The surface this binder covers on the oligopeptide transport ATP-binding protein OppF is largely polar: an exposed stretch of helix, flanked by loops that carry acidic side chains. The binder is a nanobody, and all three of its binding loops, CDR1, CDR2 and CDR3, reach this surface.

Target sequence: MSELLKITELKQYFRSGSGIFRRGYVMKAVDGVSLSIRRGETLGLVGESGCGKSTLGRTILKLLEPCDGQIFFEGNDITNLSPRDMRPLRKQMQIVFQDPMESLNPRHTVGMILEEPFIIHKLGSPAERQQWVRELLEKVDLPEDAIDRYPHEFSGGQRQRIGIARAIAVKPKLLICDESVSALDVSVQAQILNLLLDLQSELNLAIIFISHDLSVVRHVSDNVAVMKAGRVVEYGTSDEVYRTPKHDYTKTLLSAIPITHPKYRKSRS

Starting nanobody: QLQLVESGGGLVQAGGSMRLSCAASKNINSLLVGWHRQAPGKQRELVAKIRRRLIDYADSVKGRFTISRDNTKNTVYLQMNSLKVEDTAVYYCAAERVSKGLTYWGQGTQVTVSS

Predicted complex (target, then binder):
Amino acid sequence: MSELLKITELKQYFRSGSGIFRRGYVMKAVDGVSLSIRRGETLGLVGESGCGKSTLGRTILKLLEPCDGQIFFEGNDITNLSPRDMRPLRKQMQIVFQDPMESLNPRHTVGMILEEPFIIHKLGSPAERQQWVRELLEKVDLPEDAIDRYPHEFSGGQRQRIGIARAIAVKPKLLICDESVSALDVSVQAQILNLLLDLQSELNLAIIFISHDLSVVRHVSDNVAVMKAGRVVEYGTSDEVYRTPKHDYTKTLLSAIPITHPKYRKSRS
Amino acid sequence: QLQLVESGGGLVQAGGSMRLSCAASKNINSLLVGWHRQAPGKQRELVAKIRRRLIDYADSVKGRFTISRDNTKNTVYLQMNSLKVEDTAVYYCAAERVSKGLTYWGQGTQVTVSS
């Protein structure tokens, strides 16, 4: 099977405007997007804030119901599946958000946070889940004693490792990273990106990497989609998009990138 | 555990060509993968490396060797053209999991270039 996910002319519109005015503007957050991704590939999704990137990611996961178009997962049309019929697919499609403190329950220990996916999906006995939690910690390079600690006891990068561990717990096929390194300093970003690349190899993950930082996207992506105003204006391999951009908007975005990224250059020697 | 298996080595006349393959047990597209070689009496040296779009070659093989990959087969190739006697070595495939600081090596394949 060559394509894990295929979307065709996907649309997600929102009505804006308050009830007092009784006027509704239709915001076309996603306005006819067609894309695909294979297992083990990374698709970088880039554009300015508000261009529809996060809405597209959430719509692909059926966290938002599409207004139009189609979503195919493993060759099956999932576009109109009910929430009940989507439940088995939730294990296969996971998301990591920008700020783990907003998504991690601060009143739960890390051990409880990492066990939740197994409980939600009704996997394993209590003893099995405790062993799987220890294995998750090892996968994301966190110490075993993290089990008994709370998220606030960890650095931003460590909290992001906890969020990643939670997302990969049930061994998904597709992972969406929604601005997942944007709040981190450059050295910590590199560590998290290397972790994602290693996990991608281990789990054969398809990754959709959403970011406004084009230098980061170049590091992790096989293919890049450039979004503007709800549409993909350019698509190609990372090399094609970065070296020989075709669309004027893409050229403008690339002209703003610093020429050097010291950490990536030194690791190549 | 990631396993790497090299194939394609053997005996070839100087000026000839040969293609080495490194088949992996898991997806290696996101890893730093390289070919190294060790000639008799010499230390192991990097020949070529690849990670996604980034490719680098040792000066001694630039223009003669090409590293490539097939992501659908979890395989990395080394196409060796215009072979010289000094290219005679055991060639090893290596893959690095950077976040773990781990390097996985194949067993190597002998390449012998006769004059």
């Amino acid at each position: 099977m060559s394509e894990l996910l295929k979307i065709t002319e996907l649309k997600q519109y929102f009505r804006s405007g308050s009830g007092i005015f009784r006027r509704g503007y239709v915001m076309k957050a996603v306005d006819g997007v067609s894309l695909s991704i294979r297992r083990g590939e990374t698709l970088g999704l880039v554009g300015e804030s508000g261009c529809g990137k996060s809405t597209l990611g959430r719509t692909i996961l059926k966290l938002l119901e599409p207004c139009d178009g189609q979503i195919f997962f493993e060759g099956n049309d999932i576009t109109n599946l009910s929430p009940r019929d989507m439940r088995p697919l939730r294990k296969q499609m996971q998301i990591v958000f920008q700020d783990p403190m907003e998504s991690l329950n601060p009143r739960h220990t890390v051990g409880m946070i990492l066990e939740e996916p197994f409980i939600i999906h009704k996997l394993g006995s209590p003893a099995e889940r405790q062993q799987w939690v220890r294995e998750l910690l090892e996968k994301v390079d966190l110490p075993e004693d993290a089990i008994d600690r709370y998220p606030h006891e960890f650095s931003g990068g460590q909290r992001q490792r906890i969020g990643i561990a939670r997302a990969i717990a049930v061994k998904p096929k597709l992972l969406i990273c929604d601005e997942s390194v944007s709040a981190l300093d450059v050295s910590v970003q590199a560590q998290i990106l290397n972790l994602l690349l290693d996990l991608q190899s281990e789990l054969n993950l398809a990754i959709i990497f959403i970011s406004h930082d084009l230098s980061v996207v170049r590091h992790v992506s096989d293919n890049v989609a450039v979004m503007k105003a709800g549409r993909v204006v350019e698509y190609g391999t990372s090399d094609e998009v970065y070296r020989t951009p075709k669309h004027d908007y893409t050229k403008t975005l690339l002209s703003a990138i610093p020429i050097t990224h010291p950490k990536y250059r030194k690791s190549r020697s | 555990q990631l396993q790497l298996v090299e194939s394609g080595g053997g005996l070839v006349q100087a000026g000839g060509s040969m293609r080495l393959s490194c088949a992996a047990s898991k997806n290696i597209n996101s890893l730093l993968v390289g070919w190294h070689r060790q000639a008799p009496g010499k230390q192991r040296e990097l020949v070529a490396k690849i990670r996604r779009r980034l490719i680098d070659y040792a000066d001694s093989v630039k223009g003669r060797f090409t590293i490539s990959r097939d992501n659908t087969k979890n395989t990395v190739y080394l196409q060796m053209n215009s072979l010289k006697v000094e290219d005679t070595a055991v060639y090893y495939c290596a893959a690095e999991r950077v976040s773990k600081g781990l390097t996985y090596w194949g067993q190597g394949t002998q390449v012998t270039v006769s004059s």

Residues are numbered sequentially along each chain, without an antibody numbering scheme. At the start, CDR1 lies against the target helix around L197, Q200 and S201. CDR2 reaches from target N194 to the loop bearing D222, while CDR3 gathers around target D198 and extends to D141. Every structure and binding outcome here is a computational prediction, not a measurement.

Q: The starting nanobody is the current lead. What does N29→K + R97→L do to it?

A: Predicted affinity is far lower. In the lead, binder N29 hydrogen-bonds to target D222, and binder R97 to target S201 and the backbone of D198. The variant has no reliable placement on the target. Leucine cannot form those side-chain bonds and lysine is longer than asparagine, but the trial does not separate their effects. Neither change is kept.

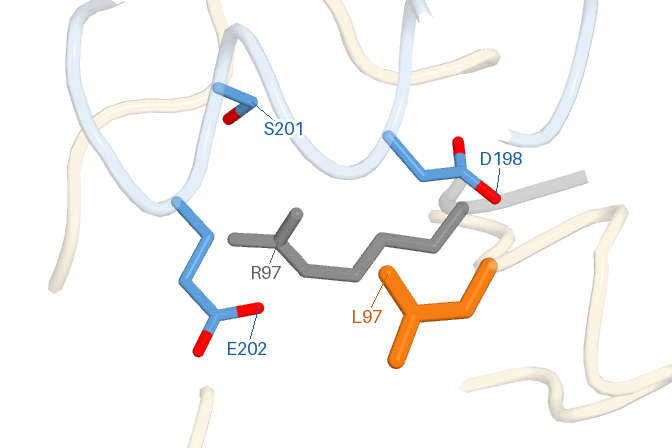
R97→L beside target D198, S201 and E202, with the old side chain gray, the new one orange and target residues blue. In every panel, a dashed line is a polar contact in that particular model; some don't hold up in repeat predictions, and the text doesn't count them.

Q: How does R52→K, in CDR2, compare with the current lead?

A: The modelled interface improves greatly, and this variant becomes the current lead. Like arginine, lysine forms a salt bridge with target D222, hydrogen-bonds to T42 and Q200, and rests against V220, though the bond to the V220 backbone goes. Nearby, binder R51, R53 and L54 gain contact with target L197, T237 and H219, respectively. A slimmer side chain with the same charge may let the whole loop settle better.

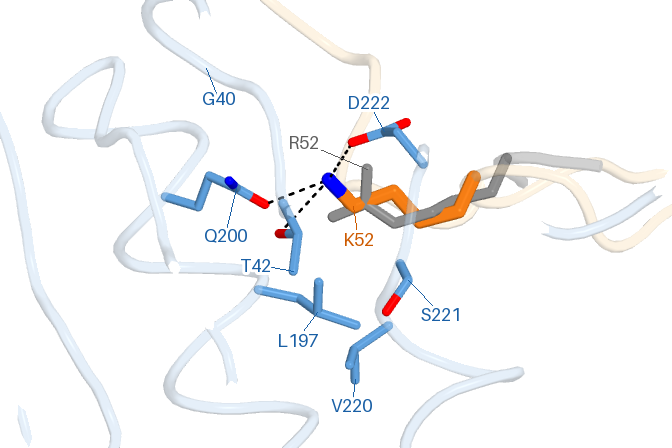
R52→K among target T42, Q200, V220 and D222.

Q: What follows from adding a methyl group in CDR3 with S99→T?

A: Predicted affinity is much lower, so serine stays. Threonine preserves the backbone and side-chain hydrogen bonds to target D198 and the contacts with N194 and L195, and it adds packing against D198. Next door, binder K100 stops packing against target D141. The branched side chain might strain the loop, but the contacts do not explain so large a loss.

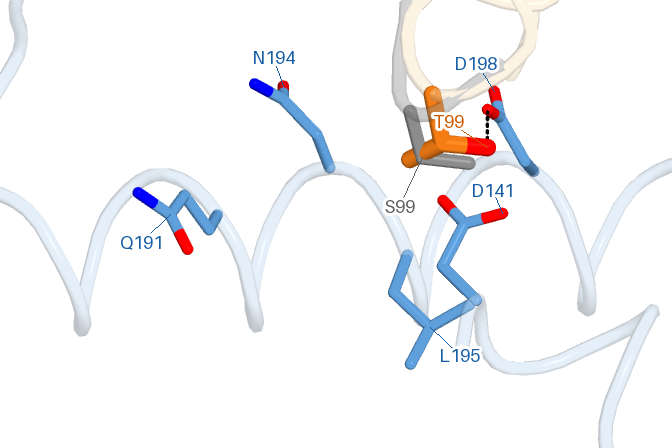
S99→T near target D141, N194, L195 and D198.

Q: What happens with N27→Q + R51→E, in CDR1 and CDR2?

A: The modelled interface deteriorates sharply, and the pair is dropped. Binder N27 hydrogen-bonds to target S201 and N204 in the lead, while binder R51 bonds to target N194 and lies against L197. No dependable bound arrangement emerges for the variant. Glutamate near the acidic target D198 could be repelled, although the longer amide at position 27 may also matter.

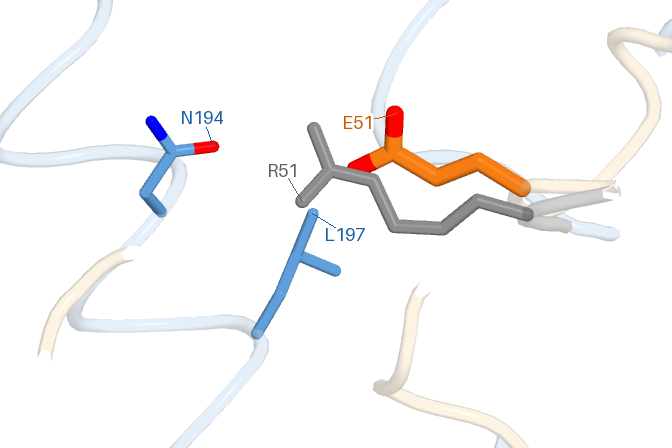
R51→E, overlaid on the lead's pose, with target N194 and L197.

Q: How does the nanobody fare with R53→H + V98→N?

A: Its predicted affinity is far lower, and the lead is unchanged. In CDR2, arginine touches target T237 and S238, whereas histidine touches D222, S238 and D239 and bonds to the D222 backbone. In CDR3, asparagine still meets target N194, but the hydrogen bond from valine's backbone to target D198 is gone. That loss is a plausible cause, though histidine may share the responsibility.

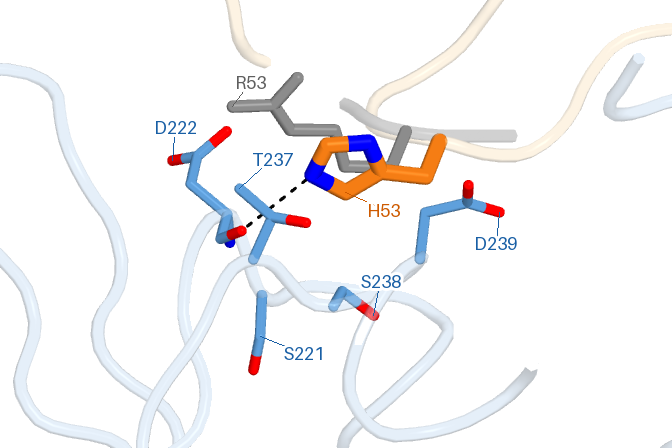
R53→H beside target D222, T237, S238 and D239.

Q: Suppose a CDR3 charge is reversed with K100→D. What is the result?

A: A severe deterioration of the modelled interface follows, so lysine remains. Binder K100 forms a salt bridge with target D141, bonds to the E138 backbone and lies along K139. With aspartate, the nanobody cannot be placed with confidence. The short, negative side chain probably lacks lysine's reach and is repelled by the target's nearby acids.

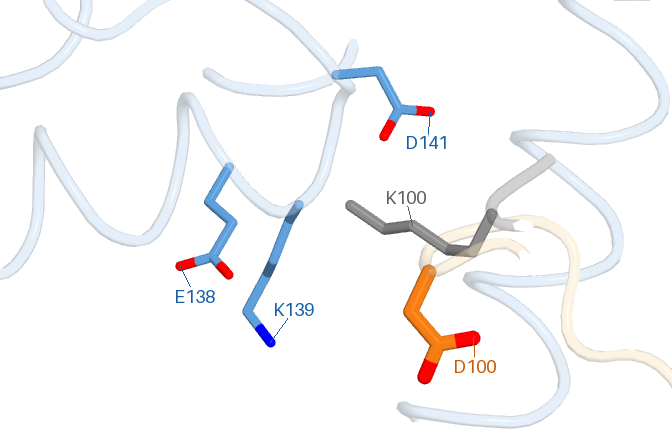
K100→D, overlaid on the lead's pose, with target E138, K139 and D141.

Q: What comes of replacing two arginines through R53→S + R97→I?

A: Predicted affinity is higher, and both changes join K52 in the current lead. Binder S53 hydrogen-bonds to target S238, where arginine only lay against T237 and S238. Binder I97 packs against target D198 instead of bonding to its backbone. CDR1 adjusts too: N27 gains a bond to target S201, and S30 trades bonds to the target backbone for one to Q200. Binder S99 loses contact with target N194. The shorter side chains may fit more easily, but neither can be credited alone.

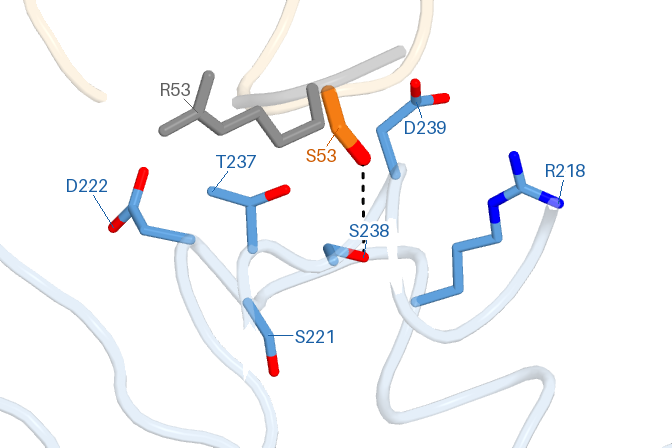
R53→S near target T237, S238 and D239.

Q: Where does S30→R + S99→T stand against this lead?

A: It is far lower in predicted affinity and is set aside. Binder S30 sits against target L197, Q200 and S201, and binder S99 bonds to target D198. The variant yields no trustworthy complex. Arginine may be too bulky so close to the helix, but S99→T is already costly by itself in an earlier lead and could account for the result.

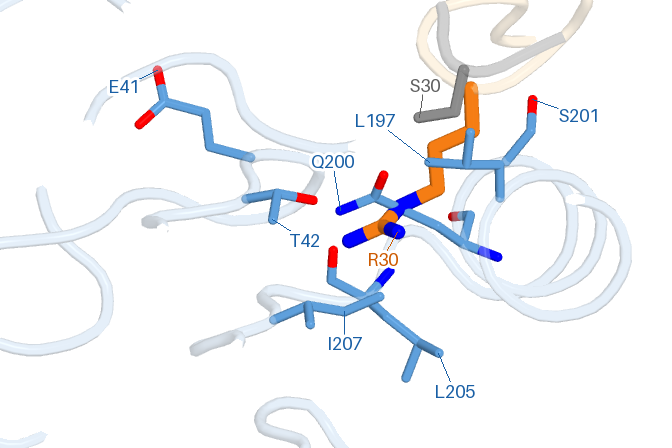
S30→R, overlaid on the lead's pose, with target L197, Q200 and S201.

Q: What does an aromatic ring do in CDR3, with K100→Y?

A: The modelled interface deteriorates greatly, and the lead keeps its lysine. In this lead, binder K100 simply rests against target K139, yet tyrosine leaves the bound position uncertain. Since aspartate also fares poorly here, a flexible, positive side chain seems to suit this spot between target E138 and D141, even without a steady salt bridge.

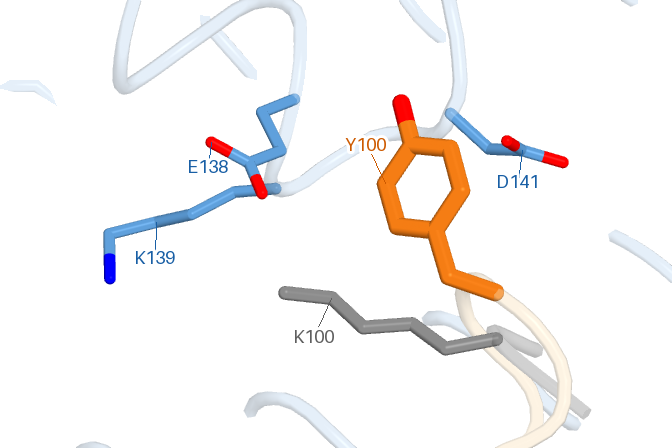
K100→Y, overlaid on the lead's pose, beside target E138, K139 and D141.

Q: And the trial of I28→T + K100→D?

A: Predicted affinity is much lower, leaving the lead as it is. Binder I28 only grazes target S201, while binder K100 contacts target K139. The variant has no reliable pose to inspect. Its earlier solo trial makes K100→D the likelier cause, and the effect of threonine remains unknown.

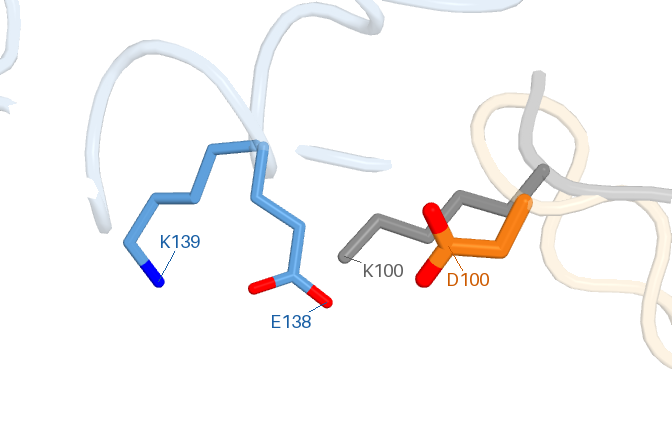
K100→D, overlaid on the lead's pose, next to target E138 and K139.

Q: How does the interface respond to I55→S + V98→Y?

A: The modelled interface deteriorates markedly, and neither change carries forward. Binder position 55 makes no lasting target contact with either side chain. Tyrosine at 98 still touches target N194 but loses the backbone hydrogen bond to D198, as asparagine does. Binder N27, L31 and S99 also lose contacts along the helix, while framework R69 gains a salt bridge to target D222. The ring may displace CDR3, though an indirect effect of serine is possible.

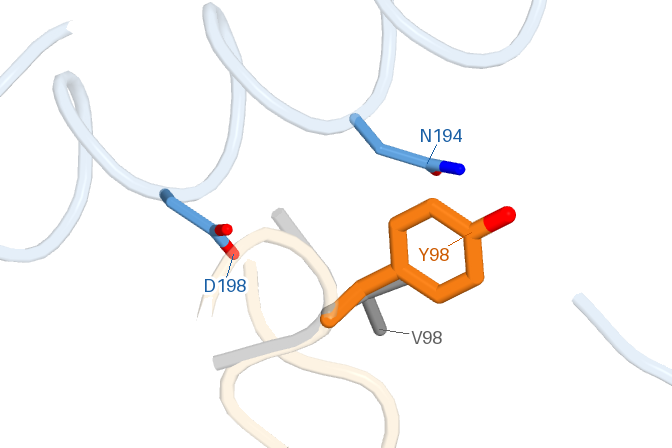
V98→Y with target N194 and D198.

Q: What if S30→G removes a side chain from CDR1?

A: Predicted affinity is lower, so serine is retained. Binder S30 hydrogen-bonds to target Q200 and fits against L197 and S201, whereas glycine merely brushes the helix. Binder N27 also loses a bond to target S201. New links from binder N29 to the target G40 backbone and from binder R69 to target D222 apparently do not compensate. The hydroxyl likely helps seat CDR1, and glycine may loosen the loop as well.

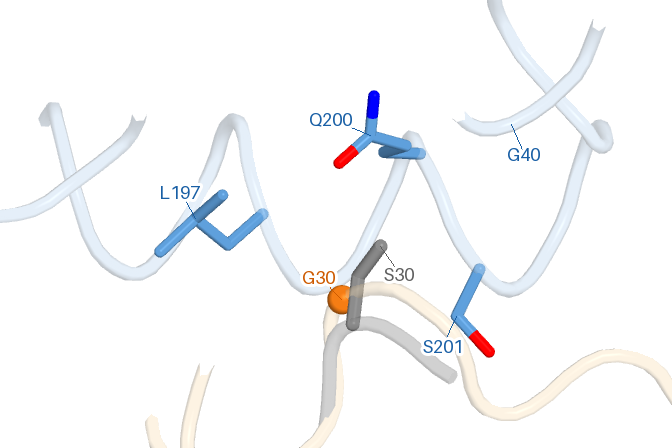
S30→G near target G40, L197, Q200 and S201.

Q: What is the effect of S99→P in CDR3?

A: There is a large deterioration in the modelled interface, and the lead stands. Binder S99 touches target L195 and bonds to D198 through both backbone and side chain. Proline has neither a backbone NH nor a hydroxyl, and the variant finds no convincing placement. Together with the threonine result, this suggests that the site favors serine's small shape as well as its hydrogen bonding.

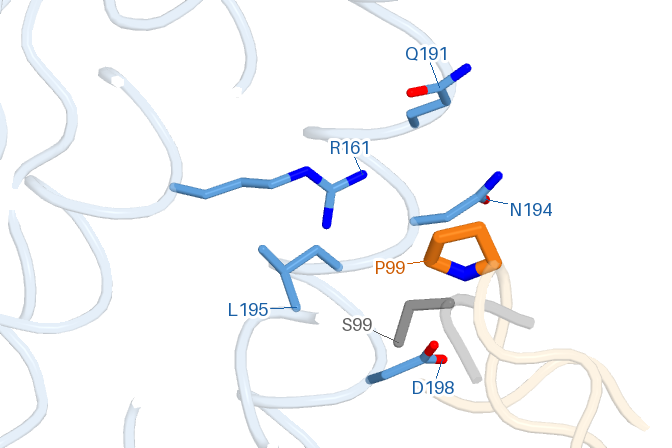
S99→P, overlaid on the lead's pose, with target N194, L195 and D198.

Q: How do the CDR1 changes I28→N + S30→R turn out?

A: They give far lower predicted affinity and are not kept. Binder I28 has only glancing contact with target S201, while binder S30 nestles against the helix and bonds to target Q200. The new contacts cannot be assigned reliably. Crowding by arginine would fit both trials containing S30→R, although neither tests it alone.

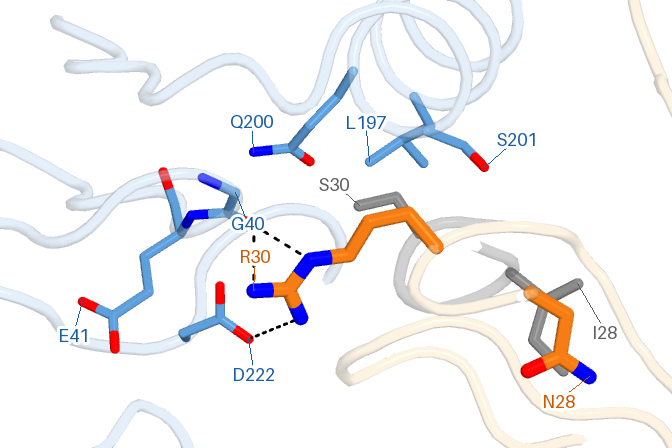
I28→N + S30→R near target G40, L197, Q200 and S201.

Q: What about trimming two side chains with L31→S + K52→G?

A: The modelled interface deteriorates severely, so the lead is unchanged. Binder L31 covers target D198 and S201. Binder K52 lies against target L197 and V220, bonds to Q200 and pairs with D222. The variant has no well-defined bound position, plausibly because it gives up packing and a salt bridge together.

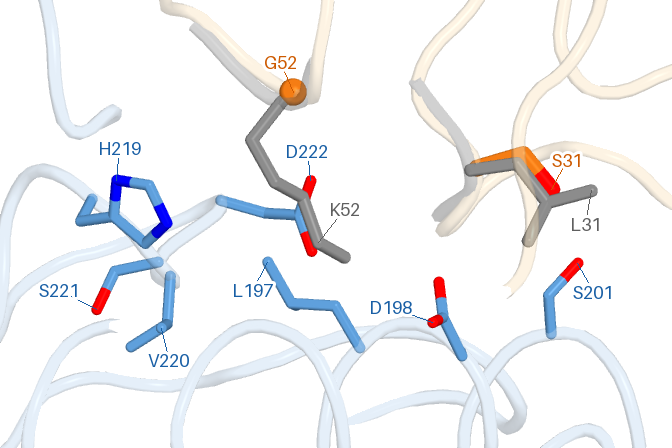
L31→S + K52→G, overlaid on the lead's pose, with target D198, S201, V220 and D222.

Q: What does R51→Y + V98→K do along the target helix?

A: Predicted affinity ends up much lower, and both changes are discarded. In the lead, binder R51 hydrogen-bonds to target N194, touches L197 and forms a salt bridge with D198. Binder V98 also meets target N194 and D198. No credible complex is predicted for the variant. Tyrosine cannot supply the salt bridge and lysine may fit poorly in valine's place, but their shares are unresolved.

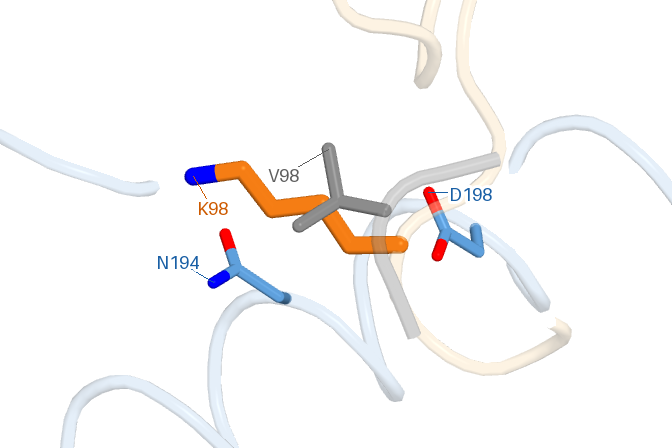
V98→K, overlaid on the lead's pose, beside target N194 and D198.

Q: How does K52→N + I55→D, within CDR2, compare?

A: The modelled interface deteriorates greatly, and the current lead holds. Binder K52 pairs with target D222 and bonds to Q200, while binder I55 has no consistent target partner. The variant's placement is uncertain. Asparagine lacks lysine's length and charge, and aspartate makes the loop more negative, so both may weaken its attraction to this acidic region.

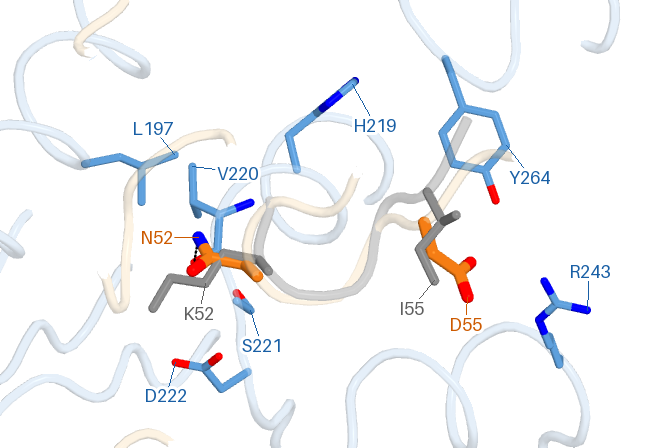
K52→N + I55→D with target L197, H219, V220 and D222.

The best design overall carries R52→K + R53→S + R97→I. Its predicted affinity is far higher than the starting nanobody's, and its interface is modelled with confidence.

Final nanobody: QLQLVESGGGLVQAGGSMRLSCAASKNINSLLVGWHRQAPGKQRELVAKIRKSLIDYADSVKGRFTISRDNTKNTVYLQMNSLKVEDTAVYYCAAEIVSKGLTYWGQGTQVTVSS

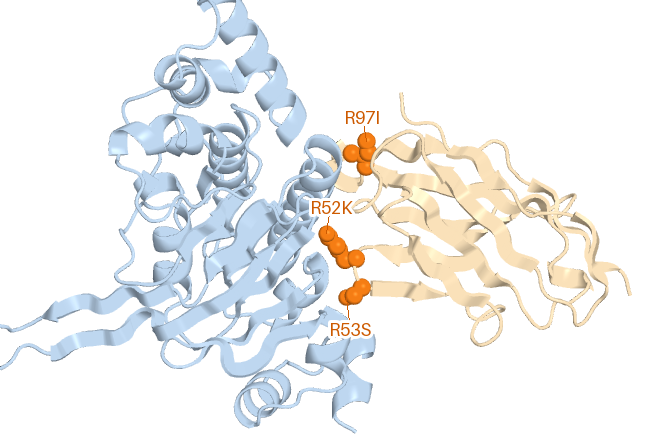
The whole final complex, with the target pale blue, the binder pale orange and side chains that differ from the start as orange spheres.

The predictions favor a binder that surrounds target D198 with hydrogen-bond donors and brings positive charge to the acidic loops on either side. In CDR2, that means lysine at 52, much preferred to arginine, reaching target D222. Arginine at 51 bridges target N194 and D198, though it is never varied alone. In CDR3, single changes support serine at 99 over threonine or proline, and lysine at 100 over aspartate or tyrosine. In CDR1, serine at 30 does better than glycine against target Q200.

Paired changes give more tentative support to binder N27 and L31 beside target S201, to compact V98 with its backbone bond to target D198, and to binder S53 and I97 together in place of arginines. The predictions argue against acids facing the target's acids, bulky side chains where the loops lie close to the helix, and changes that disturb CDR3's backbone hold on target D198.